Varying an antibody Fv against a Rhodococcus DUF4873 protein

The starting design was an antibody Fv set against strands and adjoining loops of a DUF4873 domain-containing protein from an unclassified Rhodococcus. All structures and effects on binding described here were computed, and none has been checked by experiment.

Target: MSEPDTDHDDAAGYRGPADVVVADERATIDVQLSGRFDPLLGRHVWRGRLRRLAESLPPGTELRPGTEVTITVPGSDGPAVARITETDLWGSHMVDGISRPPYGDHPA

Starting Fv: VH: QVQLQESGPGLVKPSQTLSLTCSFSGFSLSDSGISPGWIRQPSGKGLEWLAYILSRNITRYNPSLKSRLTISKDTSKNQVSLKITSVTAADTAVYFCARSKLLVMDYWGQGTLVTVSS VL: DIQMTQSTSSLSASVGDRVTITCRASQRVRGWLAWYQQKPGKAVKLLIYYAYILQSGVPSRFSGSGSGTDYTLTISSLQQEDFATYFCQQMYELPRTFGQGTKLEIK

Structure prediction before any mutation:
């Protein structure tokens, strides 16, 4: 239970379908994205879980740690960039955000 | 440092096949997520995307020229090639190769002029 | 196919000016847009991708903005080396298509 996390309503994350591009292949998958503005770094820091990514892409698509992906959520005006860090115990690919997040307010 | 160099015939006669090669350095075509491709620009005109080839050798062609285009890559030579059959004067252009990563053409060659003339 | 239109084919400005180049897509491209710089005899240079992300090595005086169908490239303080032709390109769908270009001429 995070102290004043109530200030992070819808803009603190996104859970639902997203378009993911990797190796010039596109898939629509369920994602769980979360983050916050980090005042020490002066930028948004966000992370995500990409569910069933390998199954949703052509066989043999390389998804190693360090692989860059783009993530676009419904209603956003642009893709965001993230990097695969690891696979969790259930086979989901974890990512760290590189750009600002694909959700919340950002340039129109 | 990433570099791309086009090589082409300079002059091709109508009805012949135009063959182009692009050599890459500073990265390998076997690297994940790399999709080399070709763009052309006729004199005084806009850029026209022609083709690229994905890491799994899946090809993507501009539909307006698809029947005449063949793209291929040779990862052992770090090269990509384009062939255009049955050329006409409309195929006279500067031809660029480029690297695509996450759908973005982040590095281009300097281009090579190909003239189709009798 | 998505048509990309740059309504201004040529633009004159002085060193130090703020310059804005516009690009309109015939349908929404949802931020899947890049800006390129072309100089005669040189490799085309990527400036901006995904509408607003600055390519590594590109001076910070370049920026991109826009959404939906309307996009802009801005040069905040024009330098002598910025005279060139600038193209937008959509990467939302195949075929990839480019604007006709805007030639920036320095007075």
């Amino acid at each position: 239970m995070s102290e004043p996390d109530t200030d992070h309503d819808d803009a603190a994350g996104y859970r639902g379908p997203a378009d993911v591009v990797v190796a010039d292949e596109r898939a629509t998958i369920d994602v769980q994205l979360s983050g916050r503005f980090d005042p020490l770094l002066g930028r948004h820091v966000w992370r995500g879980r990409l569910r069933r990514l390998a199954e949703s892409l052509p066989p043999g698509t390389e998804l190693r740690p360090g692989t860059e992906v783009t993530i676009t959520v419904p209603g956003s005006d642009g893709p965001a960039v993230a990097r695969i860090t690891e696979t969790d115990l259930w086979g989901s690919h974890m990512v760290d955000g590189i750009s600002r997040p694909p959700y919340g307010d950002h340039p129109a | 440092q990433v570099q791309l160099q086009e090589s082409g015939p300079g002059l091709v006669k109508p009805s012949q096949t135009l063959s182009l090669t692009c050599s890459f350095s500073g990265f390998s075509l076997s690297d994940s997520g790399i999709s080399p491709g070709w763009i052309r620009q006729p004199s005084g005109k806009g850029l026209e995307w022609l083709a690229y080839i994905l890491s799994r050798n899946i090809t993507r062609y501009n539909p307006s020229l698809k029947s005449r285009l063949t793209i291929s890559k040779d990862t052992s030579k770090n090269q990509v090639s384009l062939k255009i059959t049955s050329v006409t004067a409309a195929d006279t252009a500067v031809y660029f190769c480029a690297r695509s990563k996450l759908l973005v053409m982040d590095y281009w060659g300097q281009g090579t002029l190909v003239t189709v003339s009798s | 196919d998505i048509q990309m239109t740059q309504s201004t084919s040529s633009l004159s400005a002085s060193v130090g000016d703020r310059v804005t180049i516009t690009c309109r897509a015939s349908q929404r491209v949802r931020g899947w847009l890049a800006w390129y710089q072309q100089k005669p005899g040189k490799a085309v240079k990527l400036l901006i991708y995904y509408a607003y992300i600055l390519q590594s090595g590109v001076p910070s005086r370049f920026s991109g903005s826009g959404s939906g169908t309307d996009y802009t490239l801005t040069i905040s303080s024009l330098q002598q080396e910025d005279f060139a032709t600038y193209f937008c390109q959509q990467m939302y769908e195949l075929p990839r298509t480019f604007g006709q270009g805007t030639k920036l001429e320095i007075k």

Numbering runs sequentially along each chain. Antibody residues are marked heavy or light, and unmarked residues are the target's.

In CDR-H3, heavy L102 lay against V21, E68, V69 and T70, while heavy L103 touched V21 and hydrogen-bonded through its backbone to D24. Heavy S35 also bonded to D24, and heavy R56 paired with E25. Light W32 and light Y50 met P79, with light Y52 reaching R100.

1. Heavy G33Q added a side chain in CDR-H1, where glycine had only grazed A23. The variant ranked far better and became the current lead. The glutamine rested on T67 and hydrogen-bonded to the E68 backbone, while heavy K101 gained a salt bridge to E68. Reaching this strand probably anchored the loop.

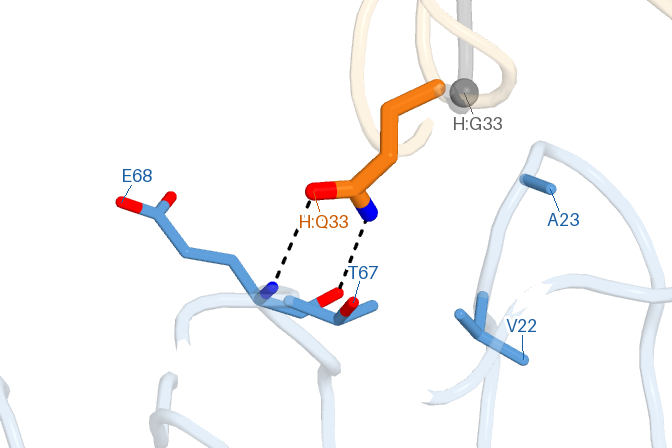
Heavy G33Q, with the old residue gray, the new one orange, and target V22, A23, T67 and E68 blue. Throughout, dashed lines are the polar contacts of just the one model drawn; the description keeps to bonds found in a majority of the models.

2. Light Y50Q replaced the CDR-L2 ring covering T70, P79 and V81. It ranked about the same and was not kept. Glutamine retained only P79, but new contacts from heavy S35 and heavy Y52 to D24 may have compensated.

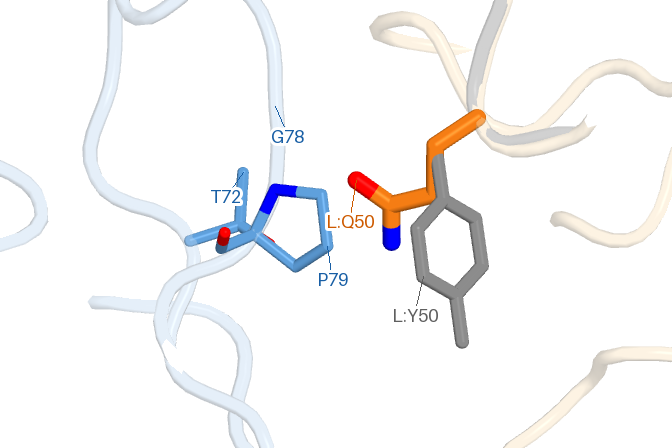
Light Y50Q near target T72, G78 and P79, with the old binder laid onto the new pose.

3. Heavy S100N altered a CDR-H3 serine that hydrogen-bonded to D24. The ranking hardly moved, and serine stayed. Asparagine made the same bond, suggesting that either small donor could serve in this setting.

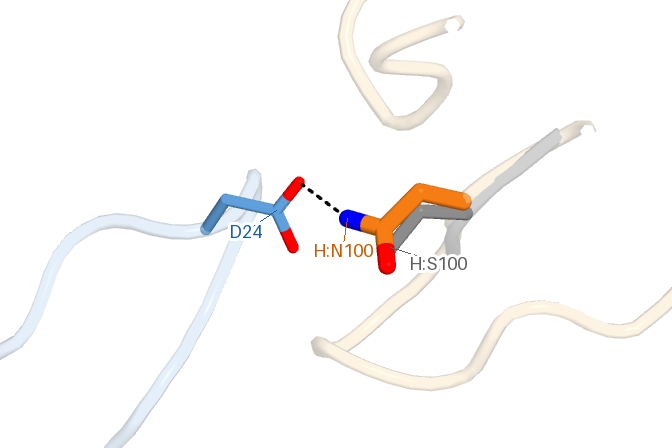
Heavy S100N beside target D24.

4. Heavy I58T in CDR-H2 and light I53M in CDR-L2 replaced marginal isoleucines, the first near E25 and the second near V81 and S99. The pair ranked better and was carried forward. Threonine made no lasting contact, whereas methionine settled against S99. Its flexible side chain may have fitted better, although neither mutation was tested alone.

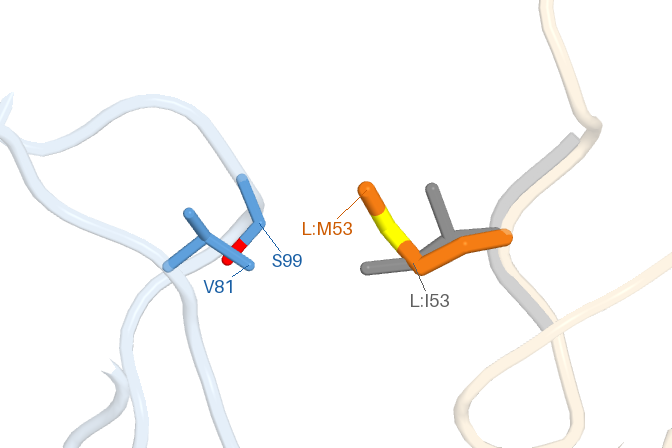
Light I53M beside target V81 and S99.

5. Heavy Q33K put a positive charge in place of the glutamine that held T67 and the E68 backbone. This variant ranked far worse and was dropped. Lysine merely brushed A23, and heavy L102 lost touch with V21. Loss of the anchor on the strand was the likely cause.

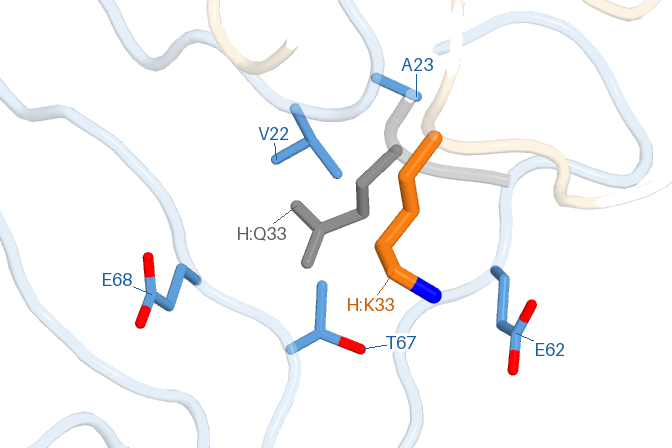
Heavy Q33K among target A23, E62, T67 and E68.

6. Heavy L54T shortened a CDR-H2 residue lying on D24 and E25, while light Y92N replaced a CDR-L3 tyrosine that skimmed R26. Together they ranked better, and both entered the current lead. Threonine sat lightly by A23 and E25, and the asparagine's backbone bonded to R26, although light R30 now approached that like charge. The smaller residues may have let the loops settle, but their contributions could not be separated.

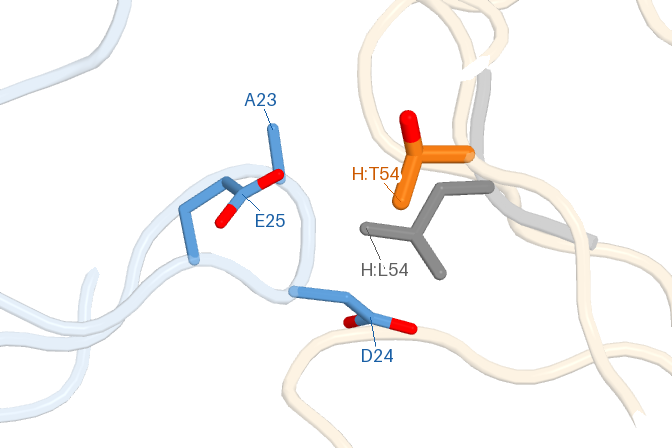
Heavy L54T beside target A23, D24 and E25.

7. Heavy Q33E made an acid of the amide that touched E68 and bonded to its backbone. The variant ranked level with the current lead, which kept glutamine. Glutamate preserved the bond and touched T67, so reaching the backbone appeared to matter more than being neutral.

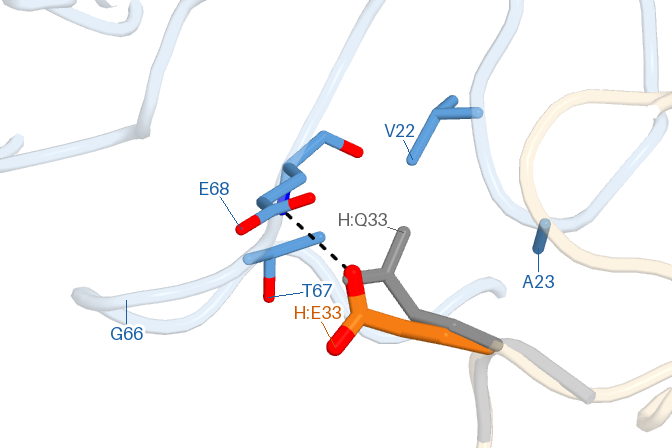
Heavy Q33E near target G66, T67 and E68.

8. Heavy R60K changed a CDR-H2 arginine paired with E25, and light Y52W enlarged a tyrosine that lay on and bonded to R100. With the ranking essentially unchanged, neither was adopted. Lysine lost the salt bridge and tryptophan kept only the packing, implying that both polar links were dispensable.

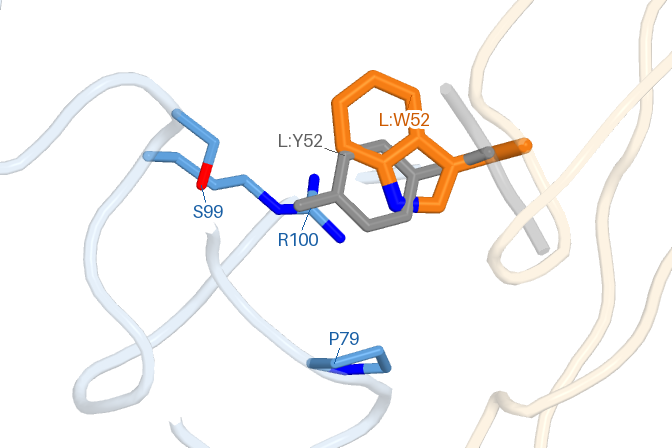
Light Y52W near target P79, S99 and R100.

9. Heavy S100N and light Y50Q were combined, changing both the serine bonded to D24 and the ring over T70, P79 and V81. The combination ranked far worse and was discarded. Asparagine now scarcely reached D24, and glutamine held only P79. Each had been tolerated alone in an earlier lead, so weakening both sites was perhaps too much, though the intervening mutations could also have mattered.

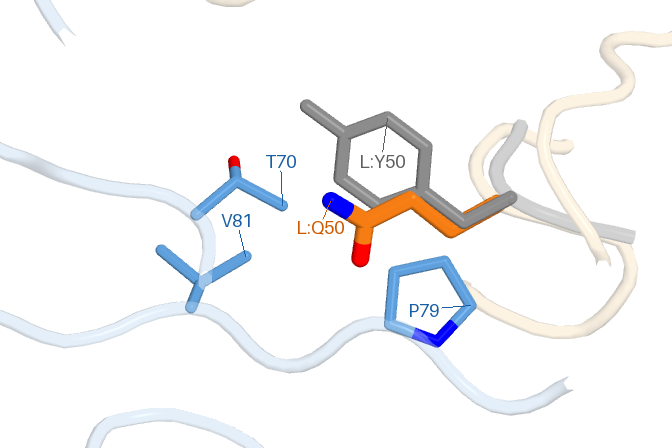
Light Y50Q beside target T70, P79 and V81.

10. Light Y52N removed the tyrosine that rested on and hydrogen-bonded to R100. It ranked much as the current lead did and was set aside. Asparagine made little contact with R100, while heavy Y52 met D24 and light W32 met R26. The R100 contact again seemed optional.

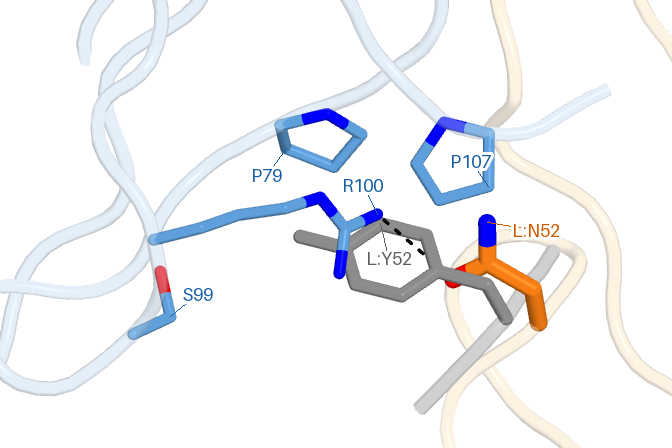
Light Y52N among target P79, S99, R100 and P107.

11. Heavy S35R enlarged a CDR-H1 serine bonded to D24, and heavy R60N removed the partner of E25. The result ranked far worse, and neither was retained. The new arginine paired with D24 and bonded to the A23 backbone, but heavy S100 and heavy L102 lost their bonds to D24, and asparagine made no stable contact. Arginine may have disturbed the arrangement around D24, although its effect was not isolated.

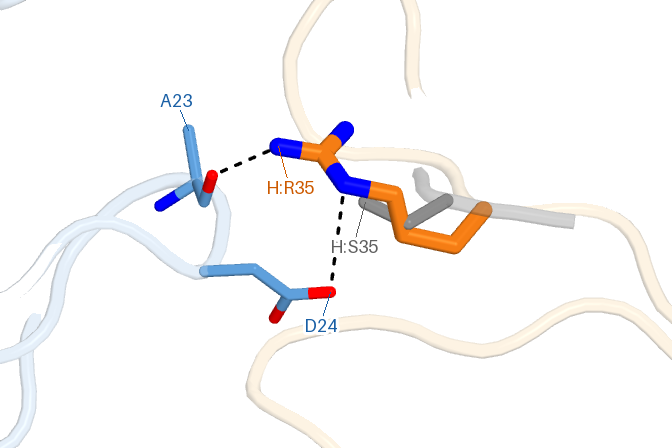
Heavy S35R beside target A23 and D24.

12. Light G31A added a methyl group in CDR-L1, at the fringe of D77, G78 and P79. It ranked no differently, so glycine remained. Alanine was just as peripheral, which probably explained the tolerance, even though light Y50 released V81 and light Y52 released R100.

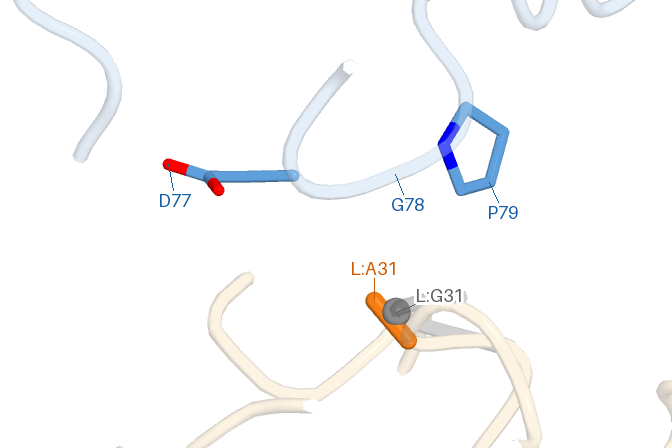
Light G31A beside target D77, G78 and P79.

13. Heavy R56K exchanged a CDR-H2 arginine, by then resting on G60, for lysine. The ranking held steady, and arginine was kept. Lysine added a bond to the G60 backbone and a salt bridge to E62. Such loop contacts may have only repaid the cost of displacing water.

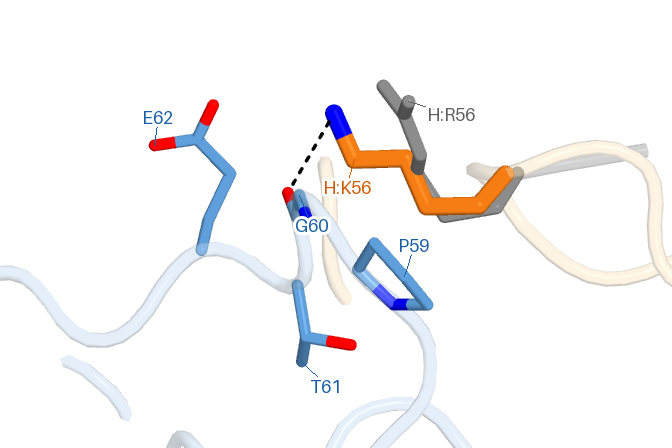
Heavy R56K near target P59, G60, T61 and E62.

14. Heavy L103K replaced the leucine against V21 and D24, while light G31F put a ring where glycine had skirted D77, G78 and P79. This pair ranked far worse and was dropped. Lysine kept the V21 contact and its backbone bond to D24, and phenylalanine leaned on D77 and G78. A charge beside nonpolar V21, or excess bulk at the loop, could have been responsible.

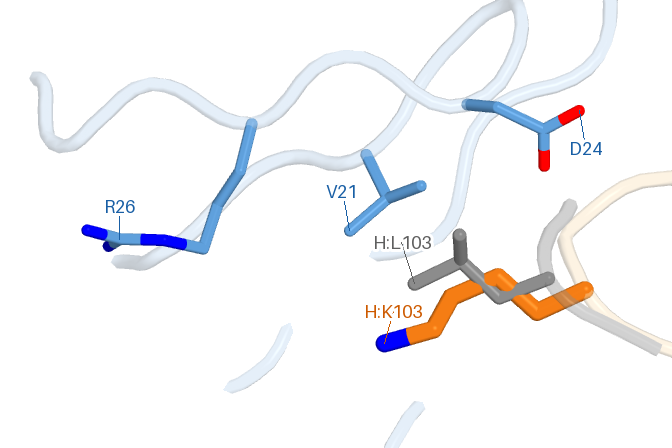
Heavy L103K near target V21, D24 and R26.

15. Heavy T54H and heavy S100R enlarged the threonine near A23 and E25 and the serine bonded to D24. The variant ranked far worse, leaving the current lead in place. Histidine bonded to E25 and the A23 backbone, and arginine paired with D24, but heavy S35 lost its packing on D24 and heavy R60 its bridge to E25. Crowding plausibly outweighed the new bonds.

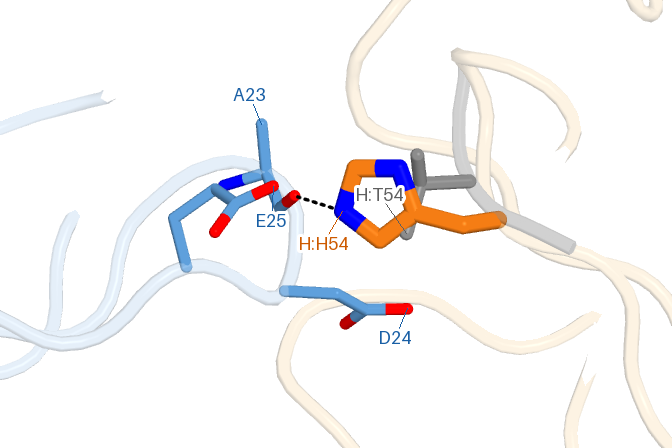
Heavy T54H beside target A23, D24 and E25.

16. Heavy T54N and heavy T58I changed two threonines that lightly touched E25, the first also grazing A23. They ranked about even with the current lead and were not kept. Asparagine bonded to the A23 backbone and the restored isoleucine met E25 and P58, gains possibly offset by the lost bond from heavy S35 to D24.

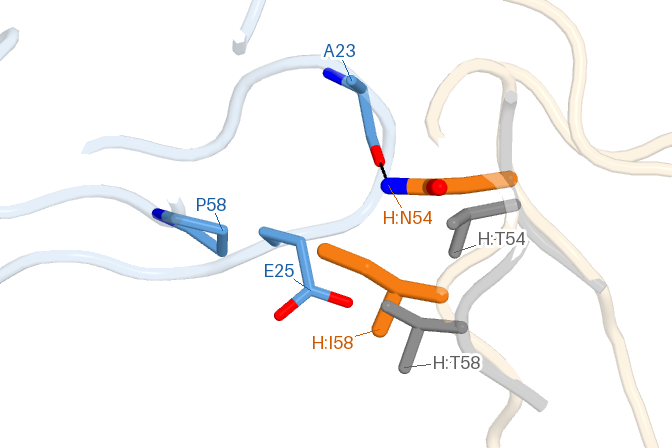
Heavy T54N and heavy T58I near target A23, E25 and P58.

17. Heavy S32R and heavy S35Y replaced CDR-H1 serines that touched E62 and bonded to D24, respectively. The ranking was similar, and both serines stayed. Arginine paired with E62, while tyrosine covered A23 and D24 and bonded to the A23 backbone. D24 lost its bonds to CDR-H3 but gained one from heavy Y52, so the new contacts may have balanced the losses.

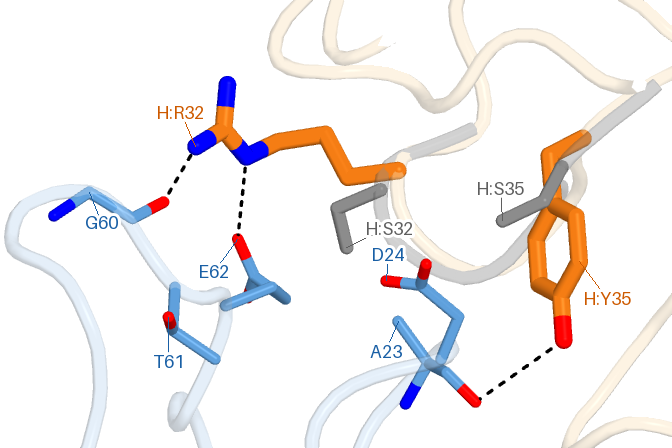
Heavy S32R and heavy S35Y near target A23, D24, G60 and E62.

The best design overall was variant 6, carrying heavy G33Q, heavy L54T, heavy I58T, light I53M and light Y92N. It ranked far better than the start, and its interface was predicted with confidence.

Final Fv: VH: QVQLQESGPGLVKPSQTLSLTCSFSGFSLSDSQISPGWIRQPSGKGLEWLAYITSRNTTRYNPSLKSRLTISKDTSKNQVSLKITSVTAADTAVYFCARSKLLVMDYWGQGTLVTVSS VL: DIQMTQSTSSLSASVGDRVTITCRASQRVRGWLAWYQQKPGKAVKLLIYYAYMLQSGVPSRFSGSGSGTDYTLTISSLQQEDFATYFCQQMNELPRTFGQGTKLEIK

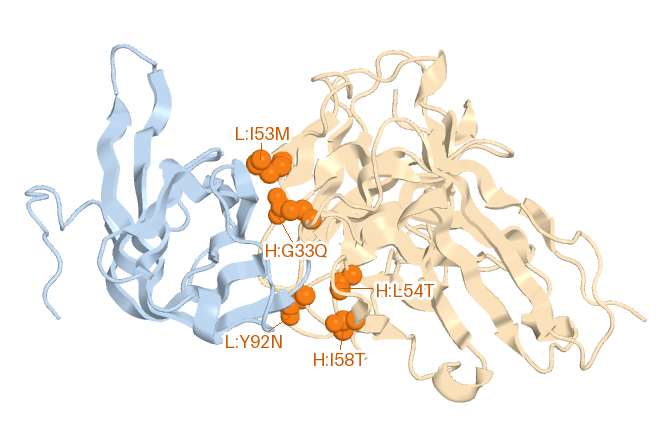
The final complex, with the target pale blue, the binder pale orange and side chains that differ from the start as orange spheres.

For this target, the predictions most clearly favored glutamine or glutamate at heavy 33, reaching the E68 backbone. The preferred interface placed heavy L102, heavy L103, light W32 and light Y50 over the largely nonpolar surface of V21, T70, P79 and V81, with small donors at heavy 35 and heavy 100 holding D24. Modest polar residues at heavy 54 and light 92 were favored as a pair, as were heavy T58 and light M53, while light 52 and heavy 56 tolerated change.

The predictions disfavored lysine at heavy 33 and weakening the contacts of heavy 100 and light 50 together. Variants with a long positive side chain at heavy 35, heavy 100 or heavy 103 also ranked far worse, though each carried a second mutation. Despite the acidic site, fit appeared to matter more to predicted binding than added salt bridges.